# Mutating a nanobody against a Lahexavirus ATP-cone protein

The target is an ATP-cone domain-containing protein from Lahexavirus, possibly just one domain of it. The site is mostly helical, mixing hydrophobic and charged side chains, with strands and loops alongside.

Target sequence: MVEVVNKGFQEPFDINRIIESVQTAMENAGYQDLQDALQIALEVQSKVLDKDVVSTEVLLDLVMERLMDLGNVYILKSYLLKSLGVPG

Starting nanobody: QVQLVESGGGLVQAGGSLRLSCAASGRTSRNLLTGWFRQAPGKERDIVAAIITSSGKPYYADSVKGRFTISRDNAKNTVYLQMNSLKPEDTAVYYCNAFYVTGGGFGLLGSWGQGTQVTVSS

Co-folded model of the target and the binder:
Amino acid sequence: MVEVVNKGFQEPFDINRIIESVQTAMENAGYQDLQDALQIALEVQSKVLDKDVVSTEVLLDLVMERLMDLGNVYILKSYLLKSLGVPG
Amino acid sequence: QVQLVESGGGLVQAGGSLRLSCAASGRTSRNLLTGWFRQAPGKERDIVAAIITSSGKPYYADSVKGRFTISRDNAKNTVYLQMNSLKPEDTAVYYCNAFYVTGGGFGLLGSWGQGTQVTVSS
């Protein structure tokens, strides 16, 4: 099982955290597309399966690359701006 | 806290070029991604371009593809936006934002500065 390092803690890789993070960005951008969130999470998992330990920074790099490849400007914007709703 | 300084804006005629700079200082943690955003009066702040620090992979909004180039100088901890073939529609305040991992897992942190004005006259 891949371990994830977060601030010195090691914890098991949890694909659901990636799904939730992407899905939240989709919801904030006005989309509900669980299949795209799952696809991104599976692609990230496939990139780290052969490693013993990864950092959250590496995981977020991979997520950002997949969001950029998806090409949906509203999802990428939502993820980067950290807004969960109307700004302000 | 990361501090960002945008520079390089100005007044330019259509068809001209400008190079914007985003210099980061402060925190020693590696930022994950730097993005350029712009906001015209009465409009929302929109993403223009972004670059992943580790891979150098860029993103461009469709409206600027082929005209703008984002790049990073890791030695100077500075991200550039080269803007060519400028159009009046590119007139806006341009902001950069550097995003880095918070301690909460998939959280990102960034902040907005004052921005740099780009005005493209016809």
């Amino acid at each position: 099982m891949v371990e994830v390092v977060n601030k010195g803690f090691q914890e098991p890789f949890d694909i659901n955290r990636i799904i939730e993070s992407v899905q939240t960005a989709m919801e904030n951008a006005g989309y509900q597309d669980l299949q795209d969130a799952l696809q991104i999470a599976l692609e990230v998992q496939s990139k780290v399966l052969d490693k013993d330990v990864v950092s959250t920074e590496v995981l977020l790099d991979l997520v950002m690359e997949r969001l950029m490849d998806l090409g949906n400007v509203y999802i990428l914007k939502s993820y980067l701006l950290k807004s969960l709703g109307v700004p302000g | 806290q990361v501090q960002l300084v945008e520079s390089g804006g100005g007044l330019v005629q259509a068809g001209g070029s400008l190079r914007l700079s985003c210099a980061a200082s402060g925190r020693t943690s590696r930022n994950l991604l730097t993005g350029w955003f712009r906001q015209a009066p009465g409009k929302e702040r929109d993403i223009v371009a972004a670059i992943i620090t580790s891979s150098g992979k860029p993103y461009y909004a469709d409206s600027v593809k082929g005209r703008f180039t984002i790049s990073r100088d890791n030695a100077k901890n500075t991200v550039y936006l080269q803007m060519n073939s400028l159009k009046p529609e590119d007139t806006a305040v341009y902001y950069c934002n550097a995003f880095y991992v918070t301690g909460g897992g998939f959280g990102l942190l960034g902040s907005w500065g004052q921005g740099t004005q780009v005005t493209v006259s016809s």

Numbering is sequential rather than antibody-specific. All structures and binding changes here are computed, and none is measured in the lab. Each design mutates the parent, meaning the best nanobody so far.

## Design 1: S54R, L108Y, L109F

The binder bearing S54R, L108Y and L109F is predicted to underperform the parent. Originally, S54 in CDR2 hydrogen-bonds to target D61, while in CDR3 L108 rests on target Y79 and L109 has no stable partner. The bulkier variant cannot be placed reliably, leaving the cause unclear. The parent stays.

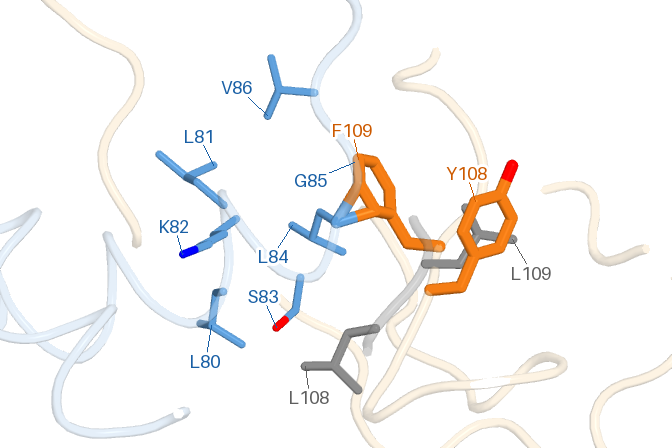
L108Y and L109F near target L80 to V86, with old side chains gray, new ones orange and target residues blue. The close-ups each come from a single predicted structure, whose polar contacts are dashed; the text counts only contacts that most of the models share.

## Design 2: R30S, I52P

The R30S/I52P variant is predicted to bind far worse and is dropped. R30 in CDR1 forms salt bridges with target E57 and D61, and I52 in CDR2 lies against target M64, E65 and M68. No dependable pose emerges. Serine removes the charge, and proline may distort the backbone.

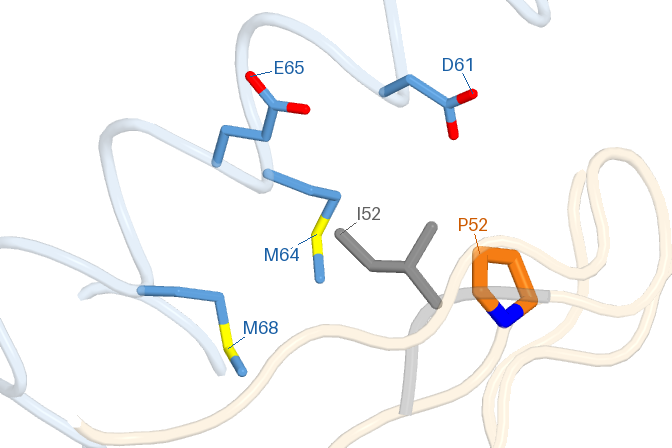
I52P beside target D61, M64, E65 and M68.

## Design 3: G103Y, G104D

With G103Y and G104D, predicted binding weakens sharply, so the parent remains. Both CDR3 glycines skim target N6, with G103 also near target K7 and G104 near target R17. The variant's placement is uncertain; the loop may need glycine's flexibility or small size.

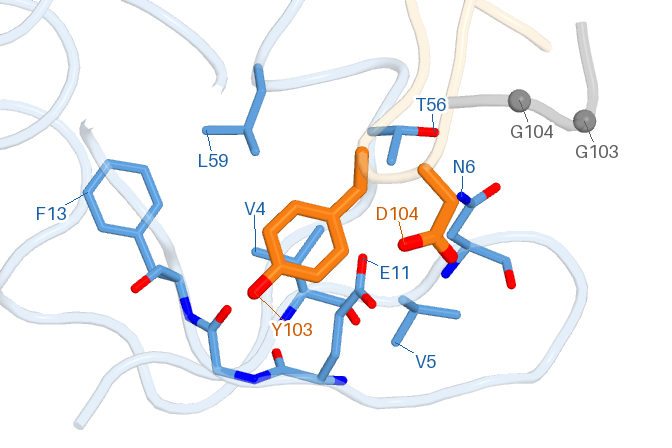
G103Y and G104D, overlaid on the parent's pose, near target V4, N6, E11 and T56.

## Design 4: S55H, G107W

Predicted binding of the S55H/G107W variant is much weaker than the parent's. S55 hydrogen-bonds to target E65, and G107 grazes target L60. Either new ring could crowd the interface, but no trustworthy pose confirms this. Neither is kept.

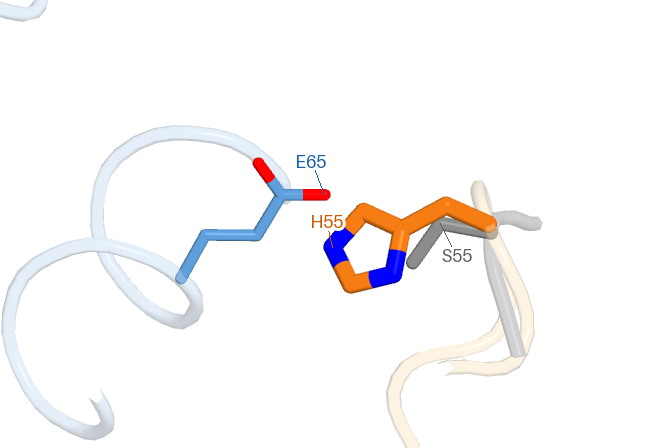
S55H, overlaid on the parent's pose, beside target E65.

## Design 5: F99L, G103R

The binder bearing F99L and G103R is predicted to fall far below the parent and is discarded. Leucine replaces a CDR3 ring that covers target L80, and arginine may bring a like charge toward target K7. Without a reliable pose, both explanations are tentative.

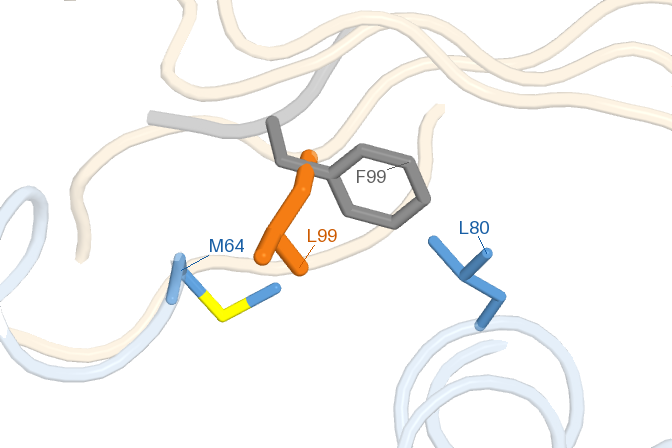
F99L beside target M64 and L80.

## Design 6: S55N, F106Y, L109E

The S55N/F106Y/L109E variant is predicted to bind better and becomes the parent. N55 preserves the hydrogen bond to target E65, while E109 only brushes target S83. F106 lay among target I18, S21, L59, L60 and V63. Y106 still meets I18 and L59, adds target R17, and hydrogen-bonds to the backbone of target D14. Tyrosine plausibly suits a greasy patch with a polar rim, though its contribution is not isolated.

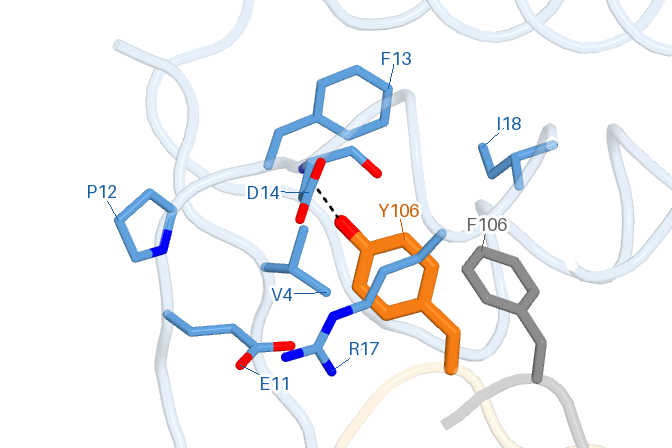
F106Y near target D14, R17 and I18.

## Design 7: L32R, G105L

With L32R and G105L, predicted binding improves greatly, and both carry forward. In CDR1, L32 touched target E57 and L60; R32 stays against E57 and forms a salt bridge with target D61. Where G105 made only glancing contact, L105 settles on target V4, N6 and E11. Binder R30 also gains a hydrogen bond to N6. Charge matching and added buried surface could both contribute.

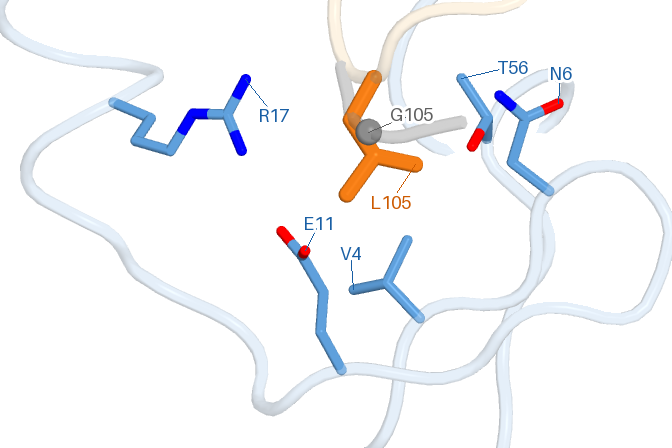
G105L near target V4, N6 and E11.

## Design 8: R30S, I52L

Predicted binding of the R30S/I52L variant is on par with the parent's, which is retained. L52 meets target M64, E65 and M68 just as isoleucine did. S30 gives up bonds to target N6 and E57, but binder R32 picks up the E57 salt bridge, perhaps compensating. This points toward proline as the trouble in design 2, although that parent lacked R32.

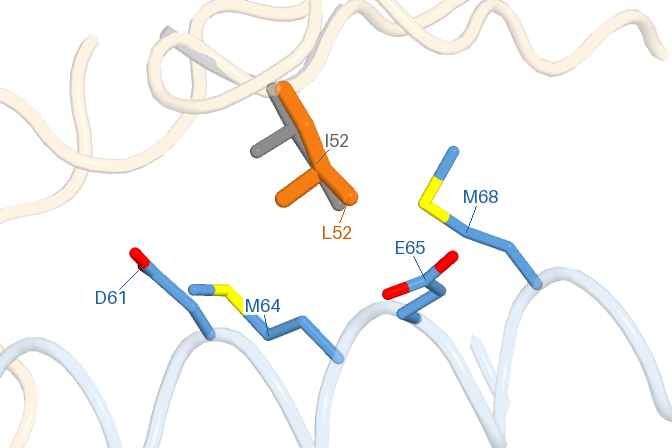
I52L beside target D61, M64, E65 and M68.

## Design 9: Y106G, L108F

The binder bearing Y106G and L108F is predicted to underperform the parent badly and is set aside. Glycine abandons the ring's contacts with target R17, I18 and L59. F108 keeps target L60 and adds M64 and Y79, but loses a backbone hydrogen bond to target S83. The extra packing apparently cannot make up for the losses.

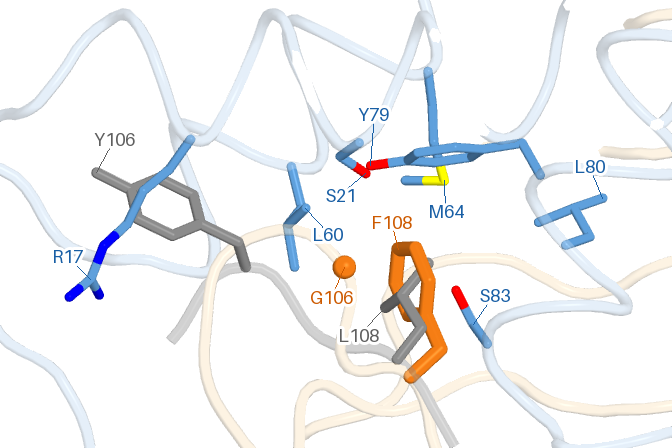
Y106G and L108F near target R17, S21, L60, M64 and Y79.

## Design 10: L105F, L108I

The L105F/L108I variant is predicted to bind worse, leaving the parent unchanged. F105 moves from target V4, N6 and E11 to target I18, T56, L59 and L60. I108 adds target Y79 and L80 but loses the backbone bond to S83. Binder R30 and G104 lose their hydrogen bonds to target N6, suggesting that the loop pulls away from the strands.

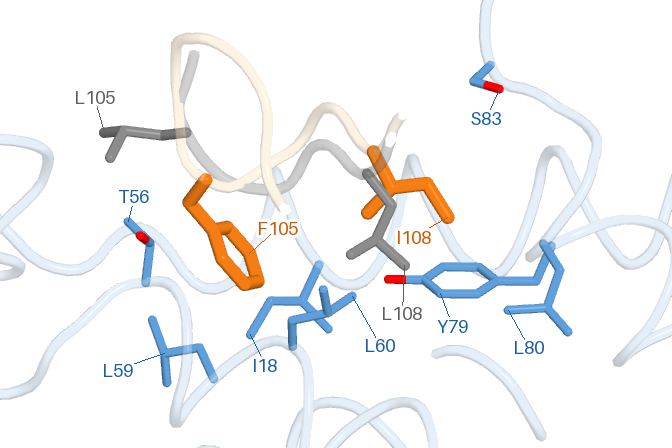
L105F and L108I near target I18, T56, L59, L60 and Y79.

## Design 11: L105D, Y106N

With L105D and Y106N, predicted binding drops steeply, and neither is kept. D105 leaves target V4, N6 and E11 without finding another partner, and N106 merely grazes target R17 and L60. Short polar side chains probably cannot replace the lost packing, and E11 may repel the aspartate.

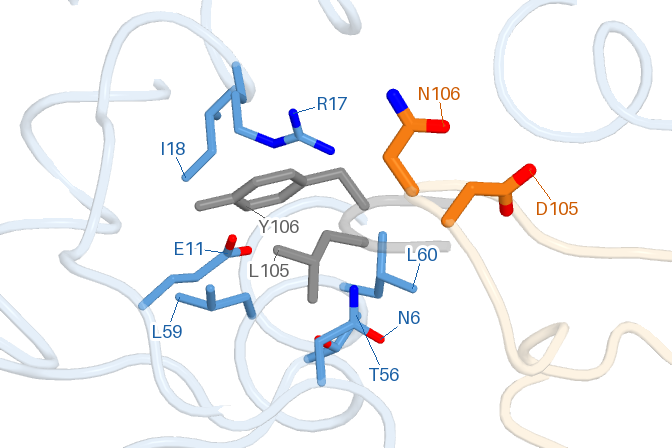
L105D and Y106N near target N6, E11, R17 and L60.

## Design 12: Y59M, G103D

Predicted binding of the Y59M/G103D variant is much stronger, making it the new parent. In CDR2, M59 retains tyrosine's contacts with target M68, V73 and L76 and extends to G71 and N72, perhaps because it is more flexible. D103 keeps the backbone hydrogen bond to target N6 and adds a salt bridge with target K7. The gain cannot be divided between the mutations.

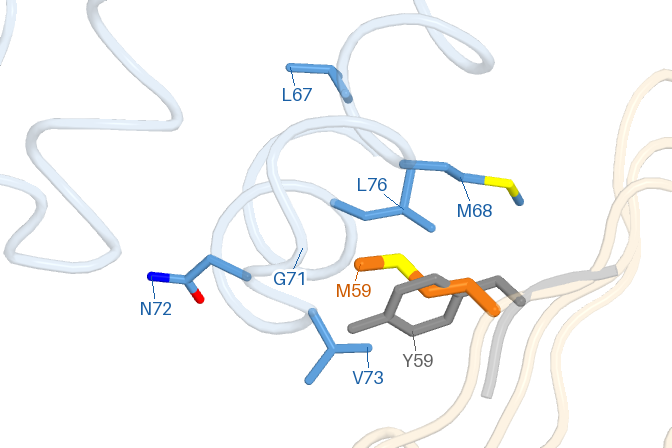
Y59M among target M68, G71, N72, V73 and L76.

## Design 13: F99Y, D103S, G107R

The binder bearing F99Y, D103S and G107R is predicted to perform like the parent, which stays. Y99 keeps target L80 but loses L81, and R107 makes only fleeting contacts. S103 gives up the bonds to target N6 and K7, so the K7 salt bridge seems dispensable in this combination.

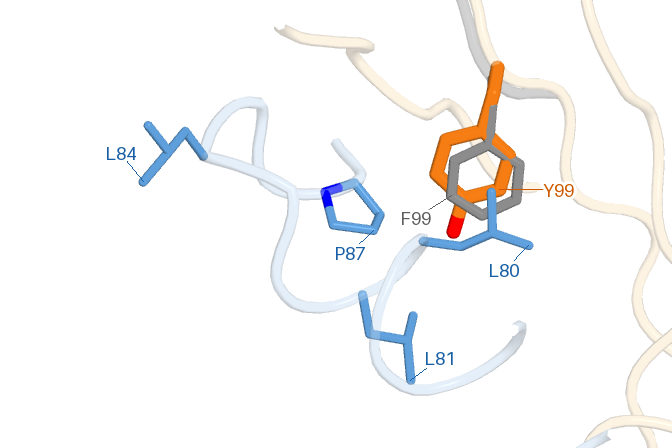
F99Y near target L80 and L81.

## Design 14: V101H, S111F

The V101H/S111F variant is predicted to bind worse and is dropped. In CDR3, H101 keeps valine's contacts with target T56 and E57, adds N6 and L60, and hydrogen-bonds to T56. Binder position 111 has no lasting contact either way. However, binder Y106 loses its bond to target D14, and L108 leaves target M64. A local gain may unsettle the rest of the loop.

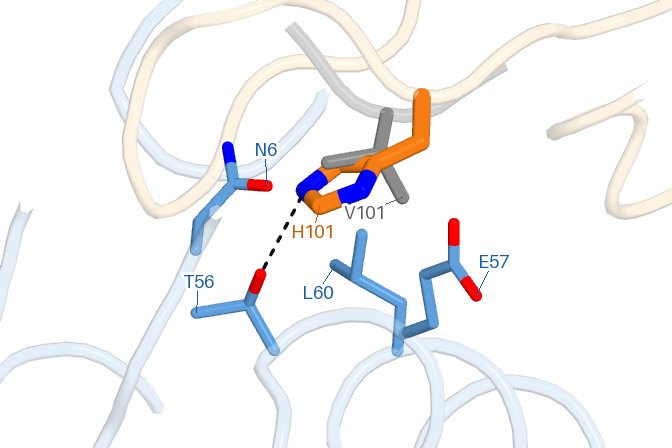
V101H beside target N6, T56, E57 and L60.

## Design 15: K57F, G110P

With K57F and G110P, predicted binding weakens greatly, so the parent stands. K57 in CDR2 lies along target E65 and M68 and forms a salt bridge with D69; F57 retains only M68. P110 touches target L84, where glycine had no steady partner. Lost charge pairing or a stiffened CDR3 could be responsible.

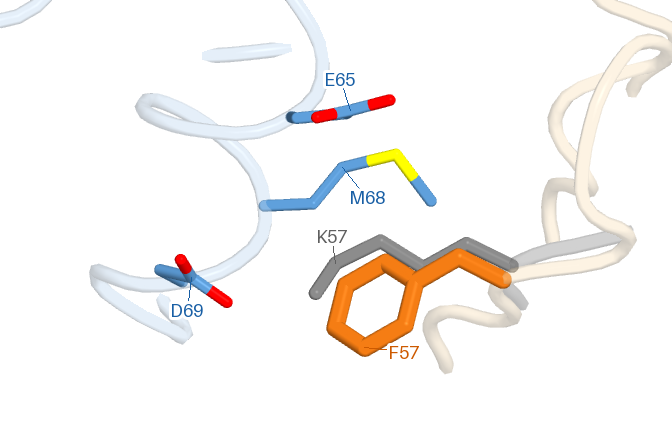
K57F near target E65, M68 and D69.

## Design 16: L105V, L108I

Predicted binding of the L105V/L108I variant matches the parent's, and the parent is kept. V105 touches less of the target than leucine but stays on V4, F9 and E11. I108 keeps target M64, loses L60 and gains a backbone hydrogen bond to K82. This suggests F105 was the problem in design 10, though the parents differ.

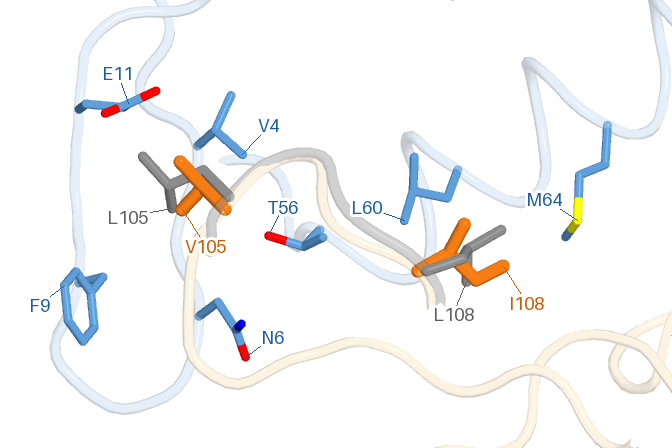
L105V and L108I near target V4, F9, E11 and M64.

## Design 17: G104D, Y106W, L108A

The binder bearing G104D, Y106W and L108A is predicted to fall well short of the parent and is discarded. The backbone hydrogen bond at binder position 104 switches from target N6 to R17. W106 keeps target R17, I18 and L59 and gains a backbone bond to Y79, but loses V4 and the bond to D14. A108 no longer reaches target M64. Any of these changes could contribute.

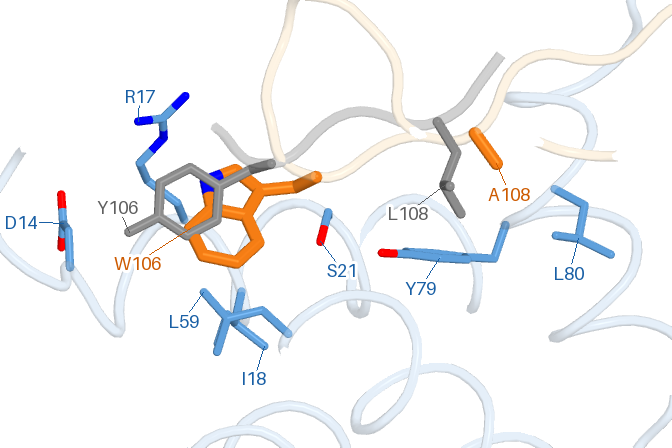
Y106W and L108A near target D14, R17, I18, L59 and Y79.

## The resulting nanobody

Design 12 is the best overall, carrying L32R, S55N, Y59M, G103D, G105L, F106Y and L109E. It is predicted to bind far better than the start, with a confidently modelled interface.

Final sequence: QVQLVESGGGLVQAGGSLRLSCAASGRTSRNRLTGWFRQAPGKERDIVAAIITSNGKPMYADSVKGRFTISRDNAKNTVYLQMNSLKPEDTAVYYCNAFYVTDGLYGLEGSWGQGTQVTVSS

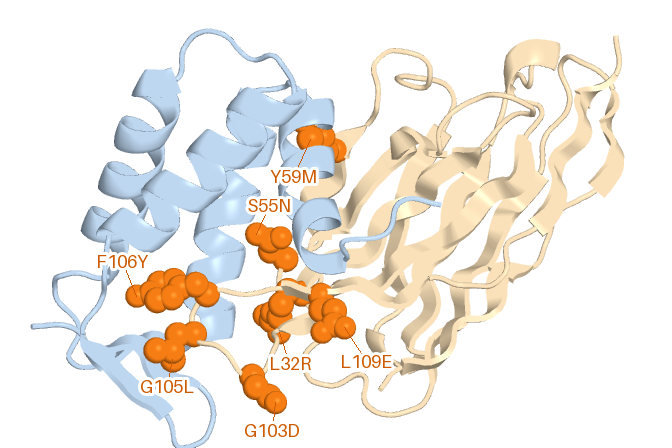
The final complex, target pale blue and binder pale orange, with mutated side chains as orange spheres.

## What the target wants

Along the target's acidic stretch, the predictions favor positive or hydrogen-bonding partners: binder R32 for D61, N55 for E65 and K57 for D69. The hydrophobic surface around target M64, M68, L76 and L80 suits isoleucine or leucine at binder position 52, methionine at 59 and an aromatic ring at 99.

In CDR3, they favor an aliphatic residue at 105 against the target's strands, tyrosine at 106 between target I18, L59 and the D14 backbone, and leucine or isoleucine at 108. Aspartate or serine fits at 103, and glycine at 104 keeps the backbone near target N6.

Judging from mutations made in combination, the predictions disfavor proline at binder positions 52 and 110, bulky residues at 103, aspartate at 104 or 105, a ring at 105, and removal of Y106 or K57.